# Mutating a minibinder against an archaeal methyltransferase

The target was the putative ribosomal RNA large subunit methyltransferase H from Archaea.

Target sequence: MARIVVHLHGRPKDAAFRIAINEYANRLSSDGVSLVEHRNQTDPNEYLKTVIKRAGDSTVILLDEDGEIIDSMGYAEEMKKWRLASQDVHLVIGPPGGFGEQQTGAKSLSLGPITLPHELAAVVLLEQLYRAVTIIKGLPYHRV

Starting minibinder sequence: SIEDFLKSEEFKFVKQLSKNLLKLFEERGNTEEAEEVIVAILKQIFGFSESEAKEIIEYMKNQ

This is the structural model for those sequences.
């Protein structure tokens, strides 16, 4: 089963954001989702290049405000496809200040109509992935 | 201002996220941690003071 790897630029500075991120990530770990926190000192311009190099031929999807918006059922359908893929899937949260004008050819998803700072984007993405897992499994969380 | 925020798309987003976080942490009996996250969001992302954040949280509880 392919892994889903969520990339975050830096460890969250605020303890409350770390608590939320870790709680969702811990619940997701048995479902093939992992979190990679890149060093805080990583140059934001080099961050995406590092992820692309690490991903190799694996799928890279950027979380970008101009990307495609999909709903919770859409995330559930994508997660089913990602878990059956032959290659891992790398979901990349933008660094502080965003991705800029880098051209990668990678697909982009949006977490909604408002701009989210990177730490909040991580919470939202992980929540969306957890909701997708509960939809797939029929668990009560998604019914809110 | 708080009044302007309460009418915003940002508040709709925060309200839904708050409900999700509370449900998540209730499963562990840690609703205080969920509230800390909500306070952090309001303060650090939206620039509210601690007292303003608590006022917004109280508004959400009375909905």
């Amino acid at each position: 089963m392919a892994r889903i790897v969520v990339h975050l630029h830096g460890r969250p500075k605020d303890a409350a954001f770390r608590i939320a991120i870790n709680e969702y990530a811990n619940r997701l770990s048995s479902d093939g989702v992992s979190l990679v926190e890149h060093r805080n000192q990583t140059d934001p311009n080099e961050y995406l290049k590092t992820v692309i190099k690490r991903a190799g031929d694996s799928t890279v999807i950027l979380l970008d405000e101009d990307g495609e918006i999909i709903d919770s059922m859409g995330y559930a359908e994508e997660m089913k496809k990602w878990r059956l893929a032959s290659q891992d899937v790398h979901l990349v949260i933008g660094p502080p200040g965003g991705f800029g004008e880098q051209q990668t050819g990678a697909k982009s998803l949006s977490l909604g109509p408002i701009t989210l700072p990177h730490e909040l984007a991580a919470v939202v993405l992980l929540e969306q992935l957890y909701r997708a897992v509960t939809i797939i499994k029929g668990l009560p969380y998604h019914r809110v | 201002s708080i009044e302007d925020f309460l009418k915003s798309e940002e508040f709709k987003f925060v309200k839904q996220l708050s409900k999700n976080l509370l449900k998540l942490f209730e499963e562990r009996g840690n609703t205080e941690e969920a509230e800390e996250v909500i306070v952090a969001i309001l303060k650090q992302i939206f620039g509210f003071s601690e007292s303003e954040a608590k006022e917004i949280i109280e508004y959400m509880k009375n909905q």

All structures and effects on binding described here came from computation, not experiment.

## Candidate 1: L21Q

Leu21, in the binder's second helix, rested against the target's Tyr24. Put simply, L21Q was predicted to make the binder stick less tightly. Gln21 kept that contact and added a hydrogen bond to the tyrosine, but packing shifted elsewhere. The bond probably could not repay the cost of burying a polar amide.

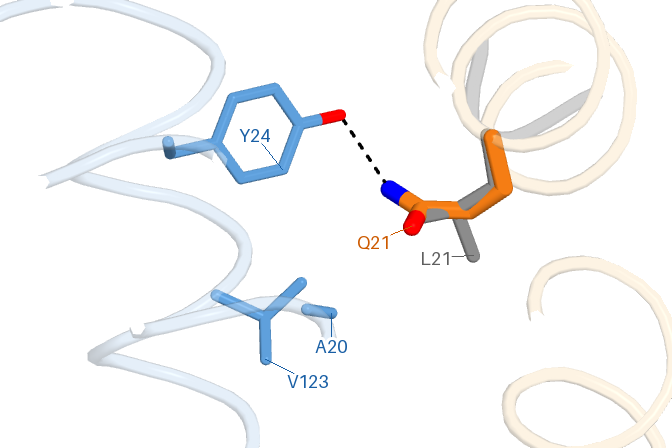
L21Q with target Ala20, Tyr24 and Val123, showing the old side chain in gray, the new one in orange and target residues in blue. Only one of the repeated predictions is pictured each time, with dashes for its possible hydrogen bonds; a bond that most other predictions lack is treated as absent in the text.

## Candidate 2: A40L

Ala40, in the binder's third helix, only grazed target Asp14 and Ala16. The A40L variant was expected to bind more weakly than the starting design. It could not be placed reliably, so crowding by the larger leucine was only a possible explanation.

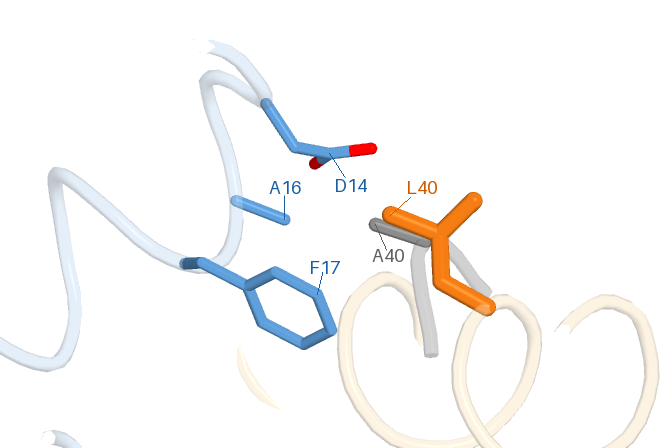
A40L with target Asp14, Ala16 and Phe17.

## Candidate 3: R28H

Binder Arg28, in helix 2, lay against target Glu23 and formed a salt bridge with it. Upon R28H, the modelled complex formed about as readily. His28 hydrogen-bonded to target Glu23 and Arg27, perhaps offsetting the lost charge pair. Arginine was retained.

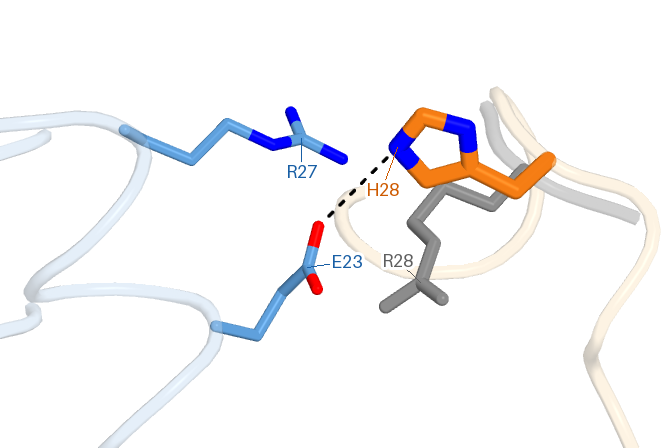
R28H with target Glu23 and Arg27.

## Candidate 4: F13I

Binder Phe13, in helix 2, covered a hydrophobic patch of target Ile114, Leu116, Leu120 and Val124. With F13I, predicted affinity fell. Ile13 reached only Ile114, while binder Leu17 picked up target Val123 and Glu127. Reduced coverage of the patch may have mattered in this sequence.

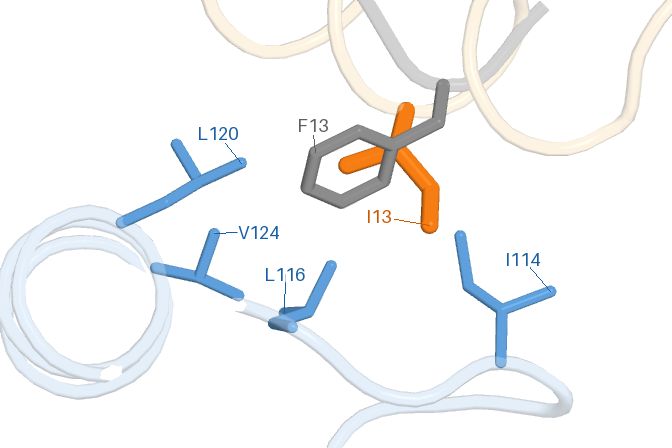
F13I with target Ile114, Leu116, Leu120 and Val124.

## Candidate 5: F25E

Binder Phe25, in helix 2, leaned on target Ile19 and Glu23. F25E was predicted to make the binder stick far less tightly. No trustworthy structure emerged, but trading an aromatic ring for a carboxylate plausibly removed hydrophobic contact and put like charges together at target Glu23.

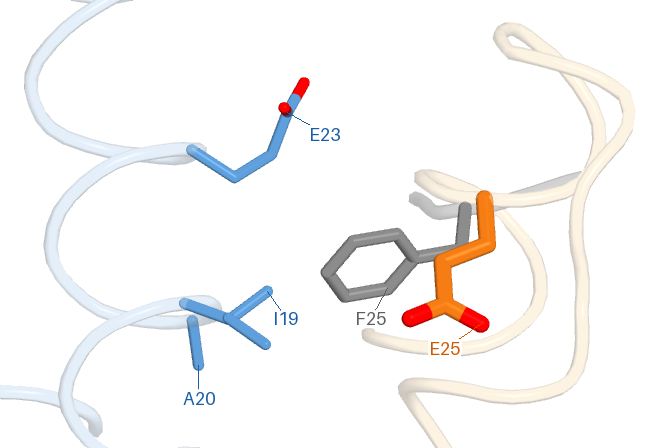
F25E with target Ile19, Ala20 and Glu23.

## Candidate 6: E9K

Binder Glu9, in helix 2, just brushed target Ile114. For the E9K variant, expected binding was on par with the starting design, which remained the best so far. Lys9 made fuller contact with Ile114, while binder Phe13 lost target Leu120. The sign of the charge seemed to matter little here.

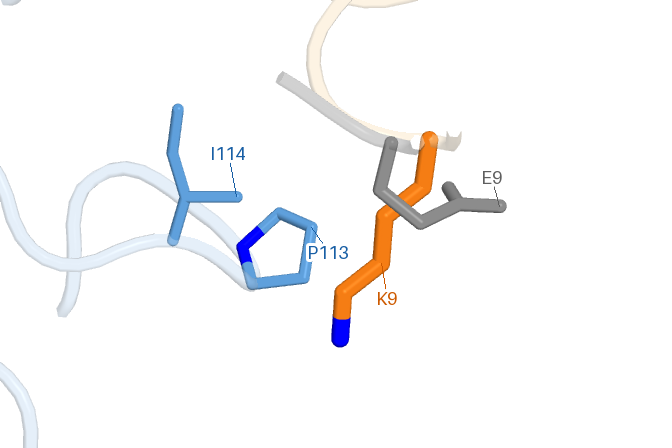
E9K with target Pro113 and Ile114.

## Candidate 7: K23F

Binder Lys23, in helix 2, hydrogen-bonded to the backbone of target Pro140 and touched target Tyr141 and Val144. Upon K23F, the modelled complex formed more readily, making this the best design so far. Phe23 nestled against the same residues, and binder Gln16 gained a hydrogen bond to the backbone of target Val144. This largely nonpolar surface probably suited a ring better than a flexible, charged chain.

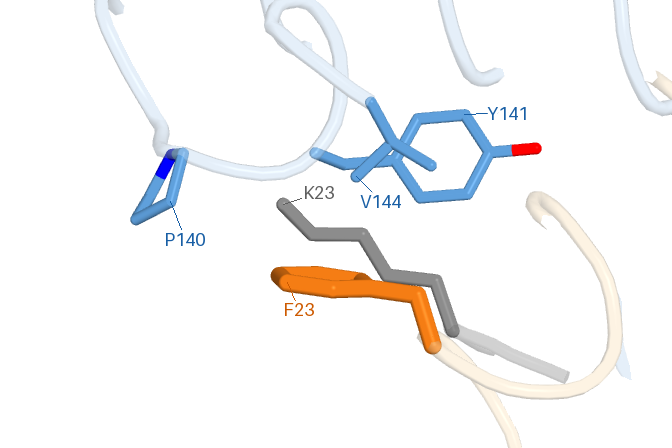
K23F with target Pro140, Tyr141 and Val144.

## Candidate 8: L24Q

With K23F carried forward, binder Leu24 in helix 2 sat among target Tyr24, Arg27, Tyr130 and Tyr141, its backbone hydrogen-bonded to Arg27. With L24Q, predicted affinity fell sharply. Gln24 added a hydrogen bond to Arg27 but lost packing against that residue and Tyr141, and binder Gln16 lost its hydrogen bond. The tyrosine-lined site apparently needed a hydrophobic occupant.

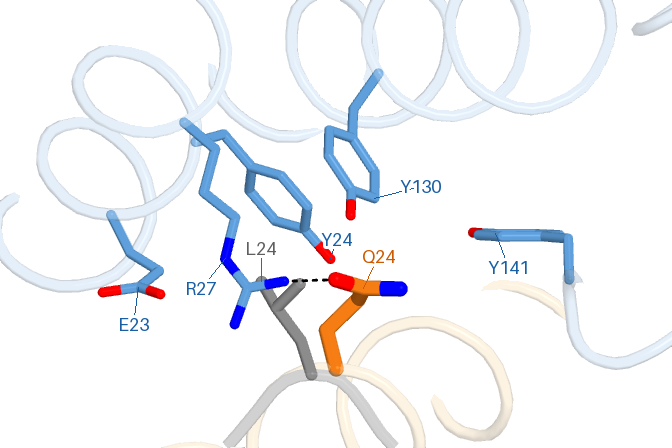
L24Q with target Tyr24, Arg27, Tyr130 and Tyr141.

## Candidate 9: N20V

Binder Asn20, in helix 2, hydrogen-bonded to target Glu127 and Arg131 and touched target Tyr141. N20V was predicted to loosen binding greatly. The variant's placement was uncertain, but the chemistry suggested a reason: an amide can both donate and accept hydrogen bonds, whereas valine's side chain offers those charged partners neither.

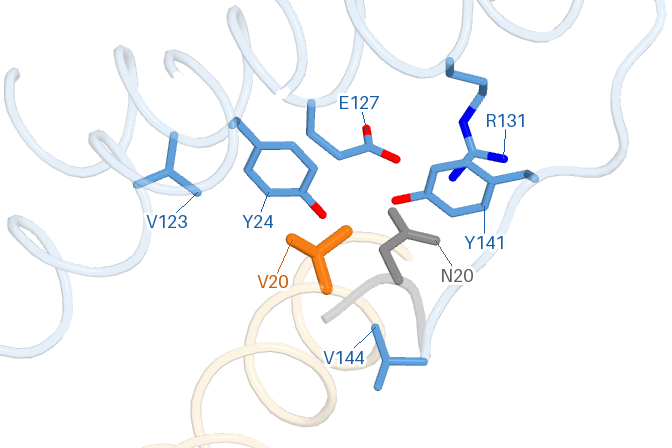
N20V with target Glu127, Arg131 and Tyr141.

## Candidate 10: L17I

Binder Leu17, in helix 2, made only glancing contact with target Leu120 and Val123. The L17I variant was expected to bind about as well as the best design so far and was not kept. Ile17 skimmed target Leu120 and Val124, apparently exchanging one loose hydrophobic fit for another.

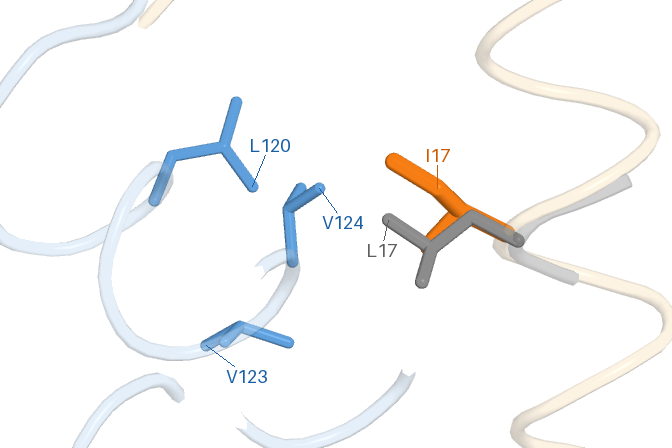
L17I with target Leu120, Val123 and Val124.

## Candidate 11: A40R

Binder Ala40 still lay just within reach of target Asp14 and Ala16. Upon A40R, the modelled complex formed less readily. Arg40 pressed against both and made a salt bridge with Asp14, while binder Gln44 lost its packing there. As leucine had also fared worse, the position seemed to favor a small residue.

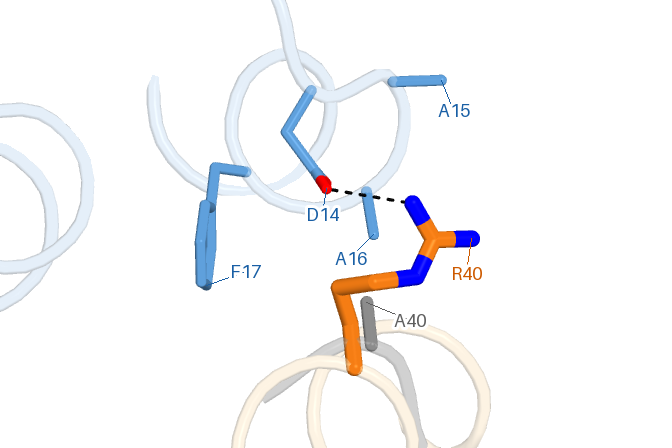
A40R with target Asp14, Ala16 and Phe17.

## Candidate 12: E10T

Binder Glu10, in helix 2, lay against target Ile114. With E10T, predicted affinity stayed about where it was, and glutamate was retained. The shorter Thr10 scarcely reached Ile114, suggesting that this contact contributed little.

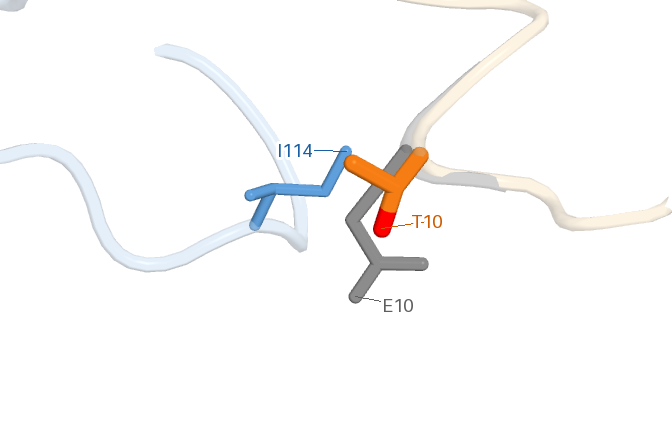
E10T with target Ile114.

## Candidate 13: V37L

Binder Val37, in helix 3, touched target Ala16 and Ala20. V37L was predicted to leave the binder sticking much as before and was not kept. Leu37 met target Ala16 and Phe17, but other contacts disappeared, including that of binder Ile45 with Phe17. Gains and losses probably cancelled.

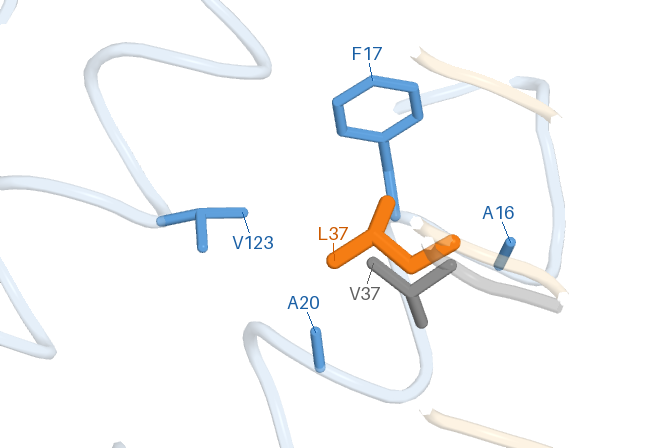
V37L with target Ala16, Phe17 and Ala20.

## Candidate 14: Q44H

Binder Gln44, in helix 3, rested on target Asp14 and hydrogen-bonded to it. For the Q44H variant, expected binding roughly matched the best design so far, so glutamine stayed. His44 preserved the hydrogen bond, which may have been the useful part of the contact.

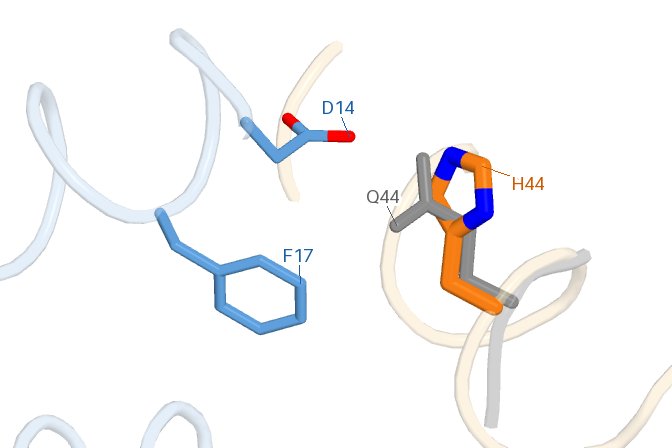
Q44H with target Asp14 and Phe17.

## Candidate 15: F13I in the K23F design

Binder Phe13 still spanned target Ile114, Leu116, Leu120 and Val124. Upon F13I, the modelled complex this time formed about as readily, and phenylalanine was retained. Ile13 again reached only Ile114, so the contacts did not explain why the earlier penalty was absent.

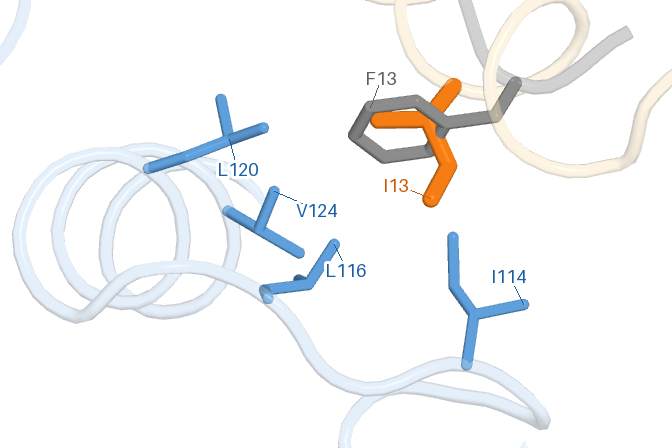
F13I with target Ile114, Leu116, Leu120 and Val124.

## Candidate 16: L24F

Binder Leu24 occupied the site formed by target Tyr24, Arg27, Tyr130 and Tyr141. With L24F, predicted affinity rose, and the mutation joined K23F in the best design so far. Phe24 touched all those residues plus target Glu23, while binder Val37 and Ala40 gained contact with target Phe17. The larger ring probably filled the aromatic site better, outweighing losses that included the salt bridge from binder Glu27 to target Arg27.

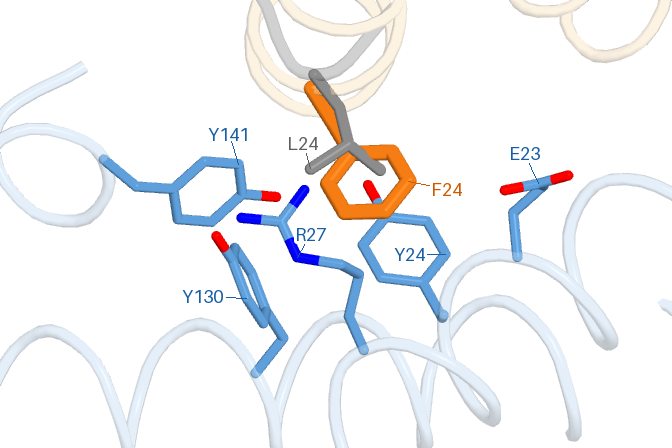
L24F with target Glu23, Tyr24, Arg27, Tyr130 and Tyr141.

## Candidate 17: Q44K

In the double mutant, binder Gln44 hydrogen-bonded to target Asp14. Q44K was predicted to make the binder stick less tightly. Lys44 formed a salt bridge with Asp14, while binder Glu33 lost contact with target Ile19. Stripping water from charged groups is costly, which might explain why glutamine and histidine served better.

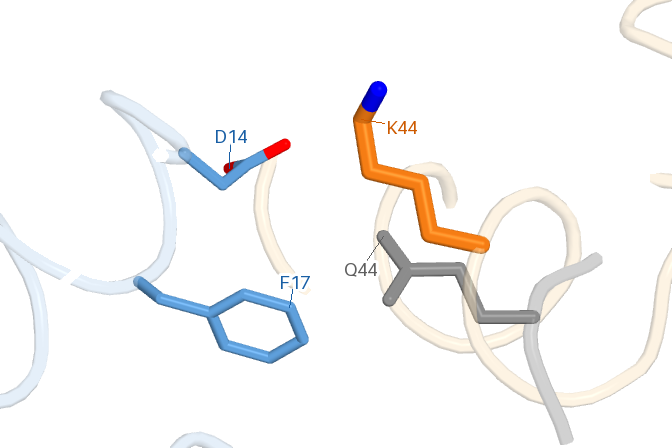
Q44K with target Asp14 and Phe17.

## Candidate 18: N30R

Asn30, in a binder loop, had no lasting contact with the target. The N30R variant was expected to bind on par with the best design so far and was not adopted. Arg30 reached target Glu23 and formed a salt bridge, perhaps redundant because binder Arg28 already paired with that carboxylate.

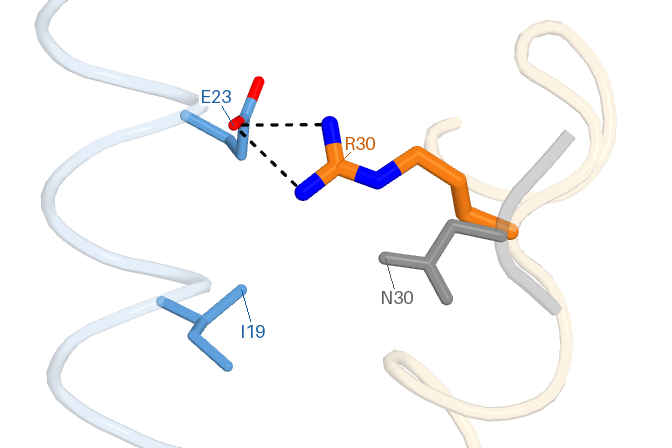
N30R with target Ile19 and Glu23.

## Candidate 19: E33I

Binder Glu33, in helix 3, touched target Ala16 and Ile19 and hydrogen-bonded to the backbone of target Ala20. Upon E33I, the modelled complex formed less readily. Ile33 kept only the Ile19 contact, so the shorter, nonpolar side chain probably gave up useful reach and hydrogen bonding.

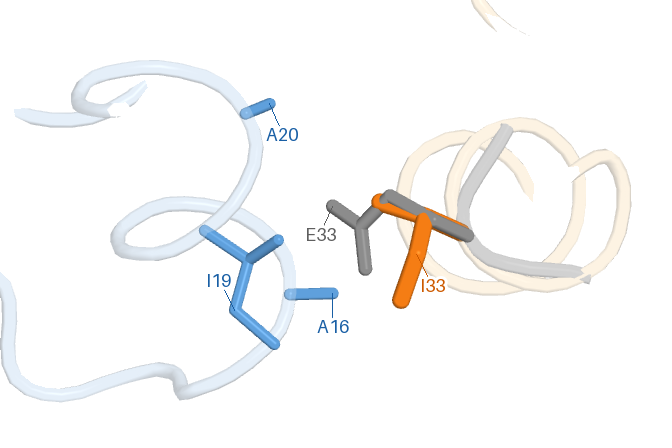
E33I with target Ala16, Ile19 and Ala20.

## The final design: K23F and L24F

The best design overall carried K23F and L24F. It was predicted to bind far better than the start, with a confidently modelled interface.

Final sequence: SIEDFLKSEEFKFVKQLSKNLLFFFEERGNTEEAEEVIVAILKQIFGFSESEAKEIIEYMKNQ

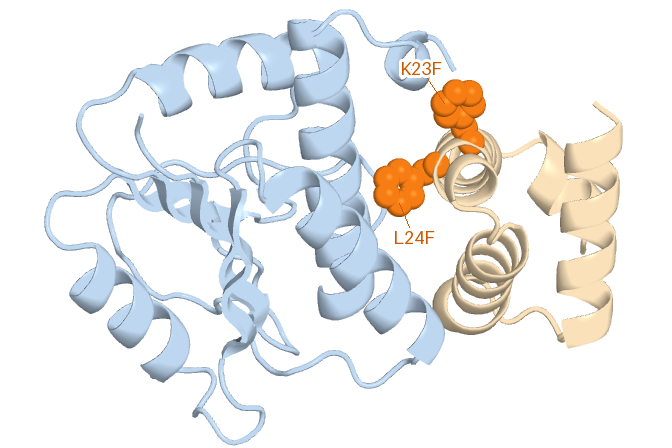
The final complex, with the target in pale blue, the binder in pale orange and the K23F and L24F side chains as orange spheres.

## What this target wants from a binder

The predictions favored a hydrophobic face on binder helix 2, with Phe23 against target Pro140, Tyr141 and Val144, Phe24 among the target's tyrosines, and nonpolar Leu21 and Phe25 alongside. They also favored keeping Asn20 as a hydrogen-bonding partner for target Glu127 and Arg131. The benefit of binder Phe13 varied with the surrounding sequence.

On helix 3, the favored arrangement had a small Ala40, a long, polar Glu33 and glutamine or histidine at position 44. Binder Val37, Ile41 and Ile45 covered hydrophobic surface around target Phe17 and Leu120, although the isoleucines were never varied. Binder positions 9, 10, 17, 28, 30 and 37 tolerated the substitutions tried.

The predictions argued against polar replacements at binder positions 21, 24 and 25, nonpolar ones at 20 and 33, bulk at 40 and lysine at 44. New salt bridges never improved predicted binding; both gains came from placing aromatic rings against the target's tyrosine-rich surface.